The site on this DUF4286 family protein from Steroidobacteraceae posed a mixed chemical problem. Acidic side chains lay beside a loop bearing nonpolar residues and backbone polar groups, so a binder had to cover greasy surface without leaving charges or hydrogen-bonding groups stranded. Every structure and binding effect described here was computed, not measured.

Target sequence: MSEQKYFYIVLSNAAEGCDDEFNDWYTNQHVVDVLKVDGVIAAQRFRLAPEQRRDPPFPYRYLTIYEVMAGAARHVMDTLRRDSGSLVMPVSDTFQRDHIALVFDPITPRRVASDVRGAA

Starting binder: SHQERVRRVKQRMKAFKKRVFAAAKQAAAEGPKGEAGVRQLEALQAAHDRLIEAMFPFKQKLARGEPVSDEELDRLEQIRRETAAVFGIEP

Predicted starting complex, target first:
């Protein structure tokens, strides 16, 4: 049985007025630093889209999703706990400290719309 | 003007921080060389932390539109020079 991927989700904000600096650090330094951790497979950054199902306020404007080998999830989390904010993985002062960081285990296979439409 | 000074200090600190981050990662990747090397990395970490902690209140004031005094700007510039000396880089 092949090892599944876990998904490490970070919801965050930039310090007010610092989105450009925050995005530059996050995209060009932080994501790269996290990708170097053994067991991290992929990363993608997202911004809150203008199209939302519900009305504001929305507590977070940015999302990062990392794919992590499930068998390495403990190592990755321990490494990030140790290294985040240290010399090896500096954290910008524009990163708001109130953020959400959670790891999720997929409980279904990935489903695509063509699978459903083709089955009907 | 004072507003121009605030903008210049903000930009200077932003550029300097990038250089500090790069130097920090390089030093961490090389690792310590004996006991003196361990103490050097600890000094680099402490200087890095002082810089980051000084930047937080400055950025919060700018975001809130609160005034930043000349004394606060002087302190940021001093921290920049002190950090530069510890890292052995240009201020």
């Amino acid at each position: 049985m092949s090892e599944q991927k876990y998904f490490y989700i970070v919801l965050s904000n930039a310090a007010e007025g610092c989105d450009d600096e925050f995005n530059d650090w996050y995209t060009n330094q932080h994501v790269v630093d996290v990708l170097k951790v053994d067991g991290v497979i992929a990363a993608q950054r997202f911004r809150l889209a203008p199209e939302q199902r519900r009305d504001p306020p929305f507590p977070y404007r940015y999302l990062t999703i990392y794919e992590v080998m499930a068998g390495a999830a403990r190592h990755v989390m321990d490494t990030l706990r140790r290294d985040s904010g240290s010399l090896v993985m500096p954290v910008s002062d524009t990163f708001q400290r109130d953020h959400i960081a959670l790891v999720f285990d997929p409980i279904t296979p990935r489903r695509v719309a063509s699978d459903v439409r083709g089955a009907a | 003007s004072h507003q121009e000074r605030v903008r210049r200090v903000k930009q200077r600190m932003k550029a300097f921080k990038k250089r500090v981050f790069a130097a920090a990662k390089q030093a961490a990747a090389e690792g310590p060389k004996g006991e003196a090397g361990v103490r050097q990395l600890e000094a680099l970490q402490a200087a890095h932390d002082r810089l980051i902690e000084a930047m937080f209140p400055f950025k919060q004031k700018l975001a809130r539109g609160e005034p930043v005094s000349d004394e606060e700007l002087d302190r940021l510039e001093q921290i920049r020079r002190e950090t530069a000396a510890v890292f052995g880089i240009e201020p």

The starting minibinder met the target with two helices. Helix 1 supplied lysines to the target's Glu21, Asp24, Asp33 and Asp93, and set Phe21 against target Trp25 and Pro90. Helix 2 helped surround target Leu87, then ran past Asp93 toward Glu16. All edits were to the binder, and each variant was compared with the parent, the best design up to that point.

## Variant 1: K17E and Q26E

With K17E and Q26E in helix 1, predicted binding was much weaker. No reliable complex emerged. Binder Lys17 had formed salt bridges with target Glu21 and Asp93, whereas Gln26 had no lasting contact. A carboxylate between those acids probably caused repulsion, though the edits were not separated.

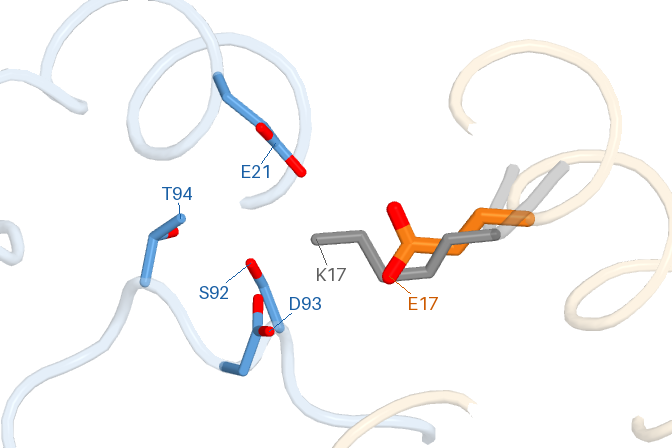
K17E near target Glu21, Ser92, Asp93 and Thr94, with the old side chain gray, the new one orange and target residues blue. Here and below, any dashes link polar atoms that lie close in one sampled model; the description keeps to bonds found in a majority of the models.

## Variant 2: Q45M and F56L

Q45M and F56L, both in helix 2, were predicted to impair binding severely. The binder could not be placed with confidence. Its Gln45 had hydrogen-bonded to the backbone of target Leu87, which methionine's side chain cannot reproduce. Phe56 had only grazed target Asp93, but its replacement may also have mattered.

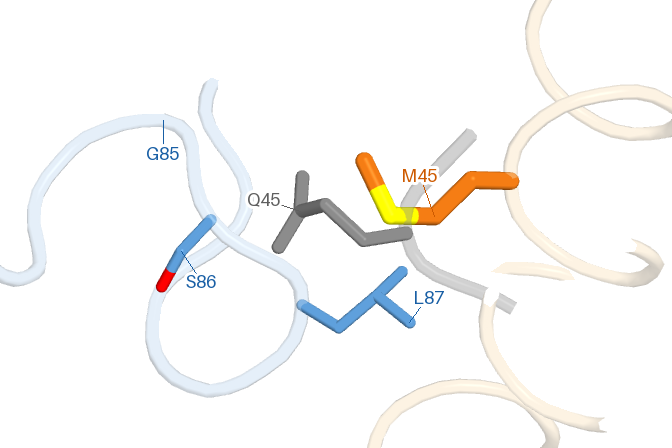
Q45M beside target Gly85, Ser86 and Leu87.

## Variant 3: M55K and A63Y

Combining M55K and A63Y in helix 2 greatly reduced predicted binding and left the pose uncertain. Binder Met55 had rested against target Asp93, and Ala63 against Glu16. Lysine might seem a natural partner for aspartate, but it could have crowded the binder's nearby lysines, or tyrosine may have been too bulky.

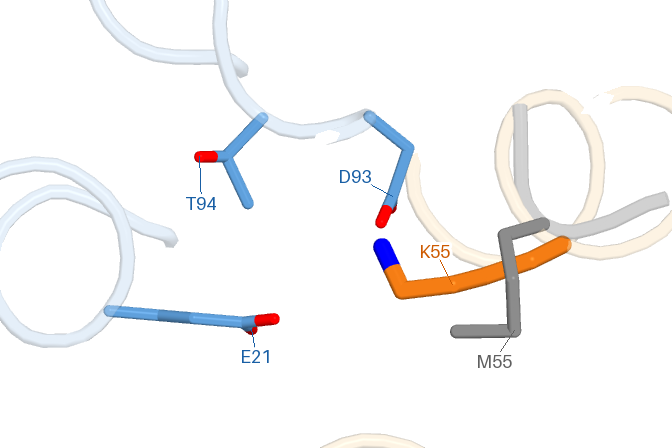
M55K, overlaid on the parent's pose, with target Glu21, Asp93 and Thr94.

## Variant 4: R12Q and F56R

R12Q in helix 1 and F56R in helix 2 made predicted binding much stronger. Position 12 stayed out of steady contact. Where Phe56 had brushed target Asp93, arginine lay along Asp93 and Arg97 and hydrogen-bonded to the backbone of Asp93 and Phe95. Those bonds plausibly outweighed the like charge of Arg97 and binder Phe21's lost contact with target Gln29, although F56R was not tested alone. This variant became the parent.

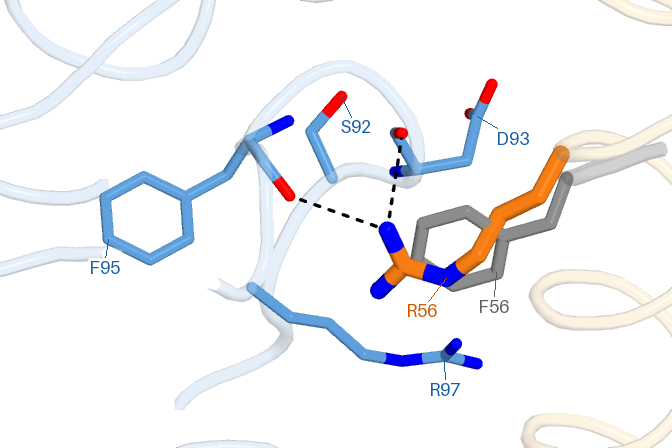
F56R among target Ser92, Asp93, Phe95 and Arg97.

## Variant 5: K17E and K18I

Predicted binding fell sharply with K17E and K18I in helix 1, and no dependable pose remained. Binder Lys17 had paired with target Glu21 and Asp93 and hydrogen-bonded to Ser92, while Lys18 had paired with Asp24. Reversing one charge and removing the other probably spoiled the match to this acidic surface.

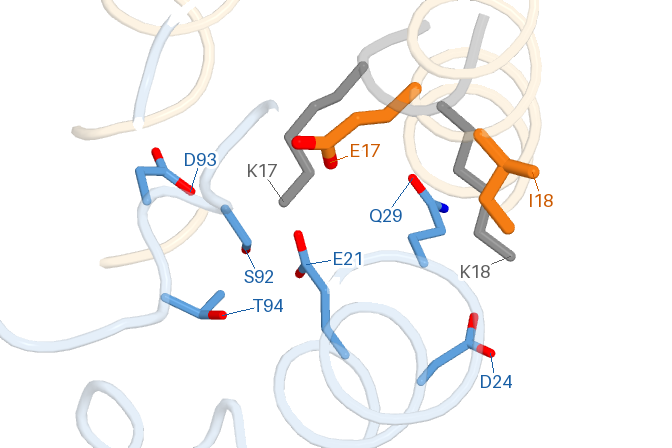
K17E and K18I facing target Glu21, Asp24, Gln29, Ser92, Asp93 and Thr94.

## Variant 6: Q3E and F21Y

The helix 1 edits Q3E and F21Y gave far weaker predicted binding. Position 3 had no steady contact either way. Binder Phe21 had nestled against target Trp25, Pro90, Val91 and Ser92, but tyrosine kept only Pro90, suggesting that its hydroxyl fitted poorly. Binder Lys17 also lost its bond to target Ser92, and a new salt bridge from binder Arg64 to target Glu16 did not compensate.

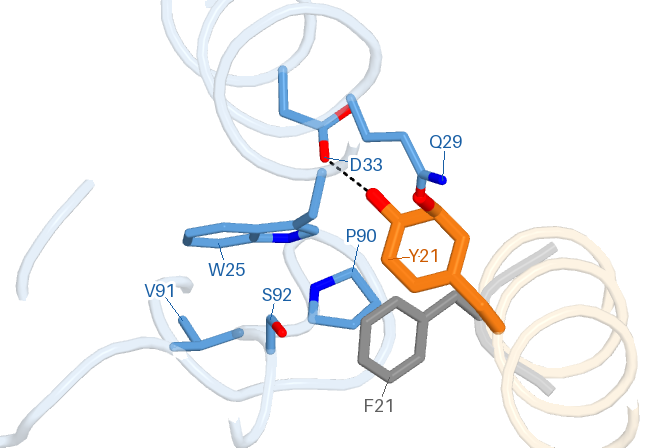
F21Y with target Trp25, Gln29, Asp33, Pro90, Val91 and Ser92.

## Variant 7: K25W and Q45S

K25W in helix 1 and Q45S in helix 2 were predicted to impair binding heavily, with no credible docking. Binder Lys25 had paired with target Asp33 while lying across Val88 and Pro90, and Gln45 had bonded to the backbone of target Gly85 and Leu87. Tryptophan lacks the charge and serine probably lacked the reach, so either could have been responsible.

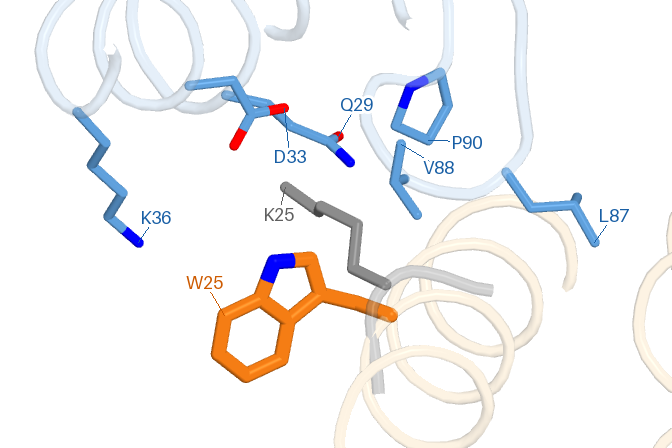
K25W near target Gln29, Asp33, Lys36, Leu87, Val88 and Pro90.

## Variant 8: A24K and R56L

After A24K in helix 1 and R56L in helix 2, predicted binding was greatly reduced. The complex could not be modelled reliably. Binder Ala24 had sat against target Leu87, where lysine would bring bulk and charge to a nonpolar contact. Leucine, meanwhile, could not supply Arg56's hydrogen bonds to the target backbone.

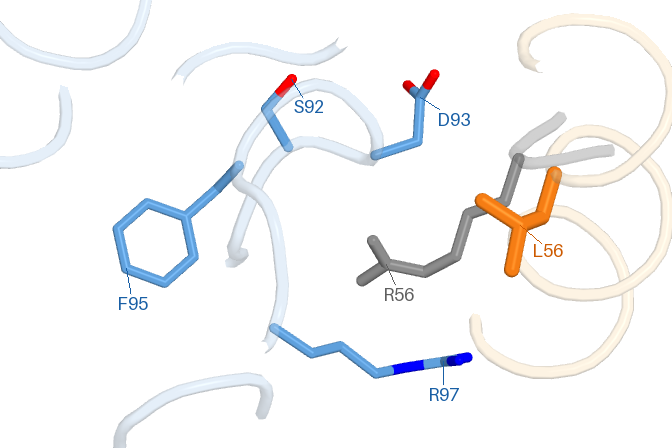
R56L, overlaid on the parent's pose, with target Ser92, Asp93, Phe95 and Arg97.

## Variant 9: R56E and A63N

The helix 2 pair R56E and A63N left predicted binding much weaker and the binder's placement unresolved. Glutamate might have attracted target Arg97, but it could not donate Arg56's hydrogen bonds and would have approached target Asp93. Asparagine may also have disturbed binder Ala63's contact with target Glu16.

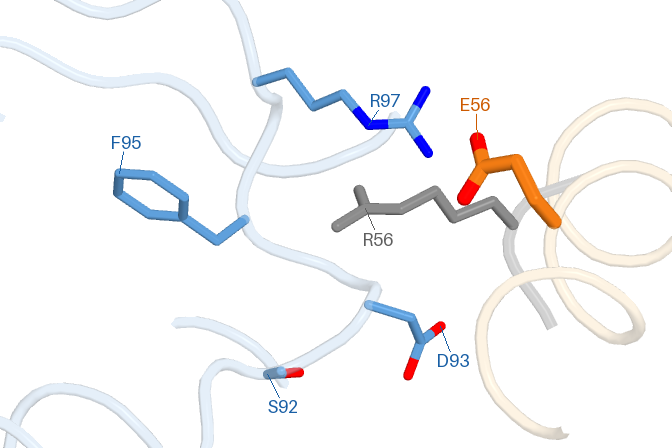
R56E, overlaid on the parent's pose, with target Ser92, Asp93, Phe95 and Arg97.

## Variant 10: M55N and K59Y

M55N and K59Y in helix 2 markedly reduced predicted binding. Binder Asn55 still touched target Asp93, and Tyr59 met Cys18, Asp93 and Thr94 and hydrogen-bonded to Glu21. However, Lys59's salt bridges to Glu21 and Asp93 were gone, as were hydrogen bonds from binder Lys17, Gln45 and Arg56. A neutral ring seemed a poor substitute for charge here, though M55N may have contributed.

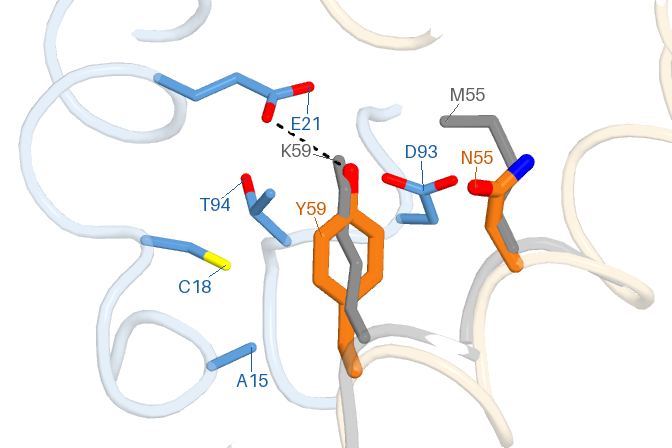
K59Y and M55N beside target Ala15, Cys18, Glu21, Asp93 and Thr94.

## Variant 11: K14I and Q60R

Predicted binding improved with K14I in helix 1 and Q60R in helix 2. Binder Lys14 had leaned on target Glu21 without a salt bridge, and isoleucine preserved that contact. Position 60 had no steady partner before or after, while binder Arg64 gained a salt bridge to target Glu16. That bridge had also appeared in variant 6, so the contacts did not fully explain the gain. Both edits were carried forward.

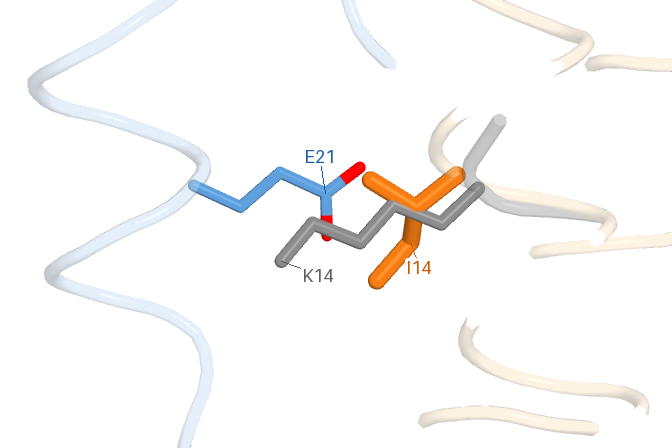
K14I against target Glu21.

## Variant 12: M55I

On its own, M55I in helix 2 was predicted to impair binding. Isoleucine lost methionine's contact with target Asp93, perhaps because the branched side chain reached less far. Binder Lys17 and Gln45 also lost hydrogen bonds to target Ser92 and Gly85, respectively, despite new contacts by binder Leu41 and Lys59.

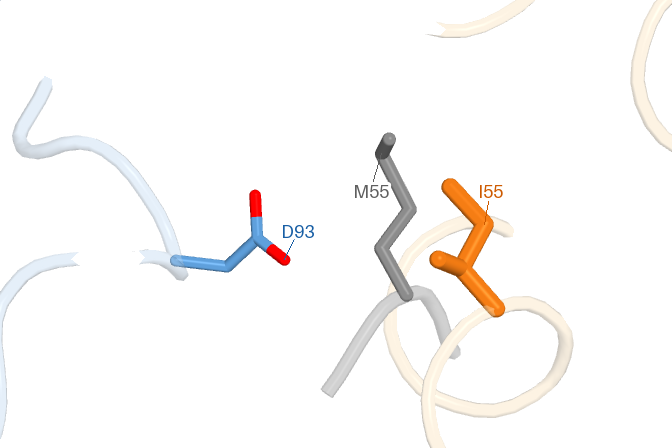
M55I near target Asp93.

## Variant 13: H48M

The single edit H48M in helix 2 gave stronger predicted binding. Histidine had touched target Leu87; methionine kept that contact and extended to Pro90, while binder Leu41 also closed onto Leu87. A flexible, nonpolar side chain apparently suited this greasy patch better than a polar ring. Met48 entered the parent.

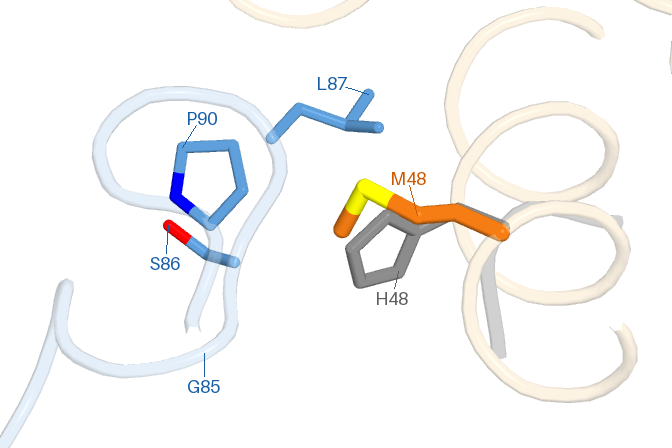
H48M with target Gly85, Ser86, Leu87 and Pro90.

## Variant 14: I14L and R64Y

With I14L in helix 1 and R64Y in helix 2, predicted binding dropped steeply. Leucine touched target Glu21 as isoleucine had. Tyrosine stayed against target Glu16 but could not retain Arg64's salt bridge, the likelier cause, although leucine's different shape was not ruled out.

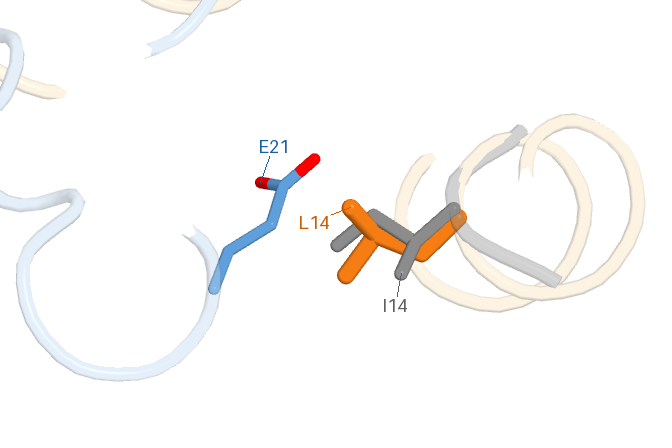
I14L against target Glu21.

## Variant 15: F21N

F21N alone, in helix 1, weakened predicted binding. Asparagine hydrogen-bonded to target Gln29 and still touched Pro90, but gave up Trp25, Val91 and Ser92. Binder Lys17 also lost its links to target Glu21, Ser92 and Asp93, suggesting that the phenyl ring had helped seat the helix.

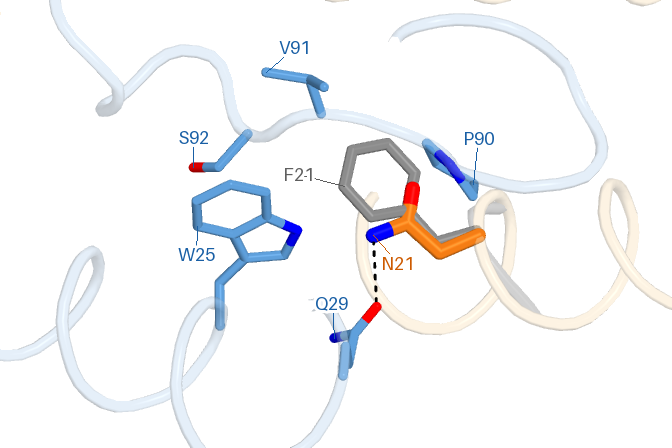
F21N among target Trp25, Gln29, Pro90, Val91 and Ser92.

## Variant 16: I52M and R56M

I52M and R56M in helix 2 left predicted binding essentially unchanged. Binder Met52 added target Ser92 to the existing Asp93 contact. Met56 touched target Ala15 and Asp93, shedding arginine's backbone bond and its nearness to Arg97, while binder Glu53 lost its salt bridge to Arg97. Gains and losses may have cancelled, so arginine was not indispensable in this combination. The parent was retained.

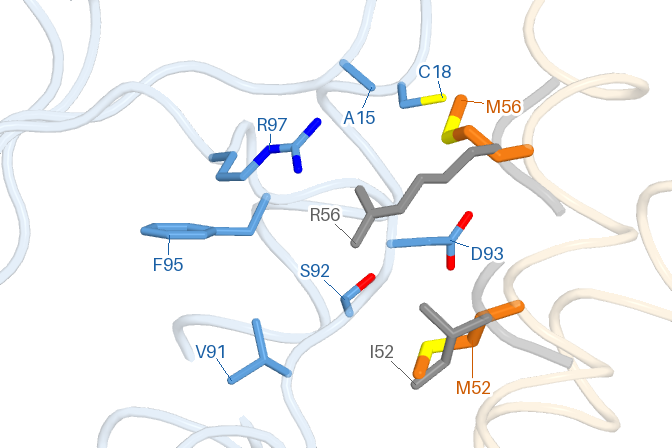
R56M and I52M with target Ala15, Cys18, Val91, Ser92, Asp93, Phe95 and Arg97.

## The resulting design

Variant 13 was the best overall, carrying R12Q, K14I, H48M, F56R and Q60R. Its interface was modelled with confidence, and its predicted binding was much stronger than the starting binder's.

Final binder: SHQERVRRVKQQMIAFKKRVFAAAKQAAAEGPKGEAGVRQLEALQAAMDRLIEAMRPFKRKLARGEPVSDEELDRLEQIRRETAAVFGIEP

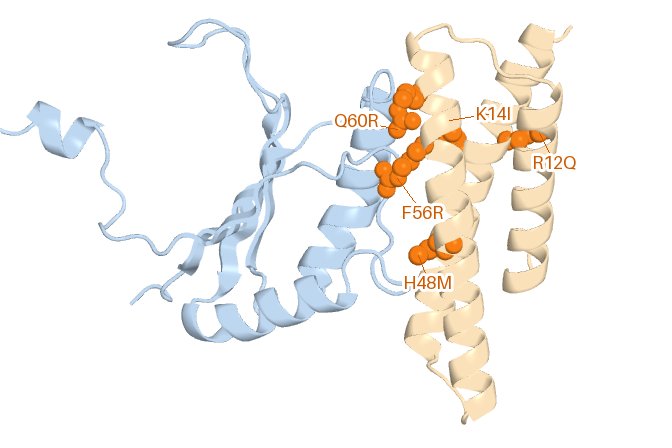
The final complex, with the target pale blue, the binder pale orange and side chains that differ from the start as orange spheres.

## What the target wanted

The predictions favored positive side chains facing the target's acids: binder Lys17 and Lys59 at Glu21 and Asp93, Lys18 at Asp24, Lys25 at Asp33 and Arg64 at Glu16. They also favored nonpolar cover for target Leu87 and Pro90, provided by binder Phe21, Ala24, Ala28, Leu41, Leu44 and Met48. Along the target's loop, the preferred residues were long enough to reach it: binder Gln45 and Arg56 for backbone hydrogen bonds, and Met55 for contact with Asp93. Methionine at 56 was tolerated alongside Met52.

The predictions argued against acid at binder position 17 or 56, leucine at 56, polar replacements for Phe21, isoleucine at 55, and exchanging salt bridges for aromatic bulk. Only the effects of H48M, M55I and F21N were isolated; the other preferences were inferred from paired edits or modelled contacts.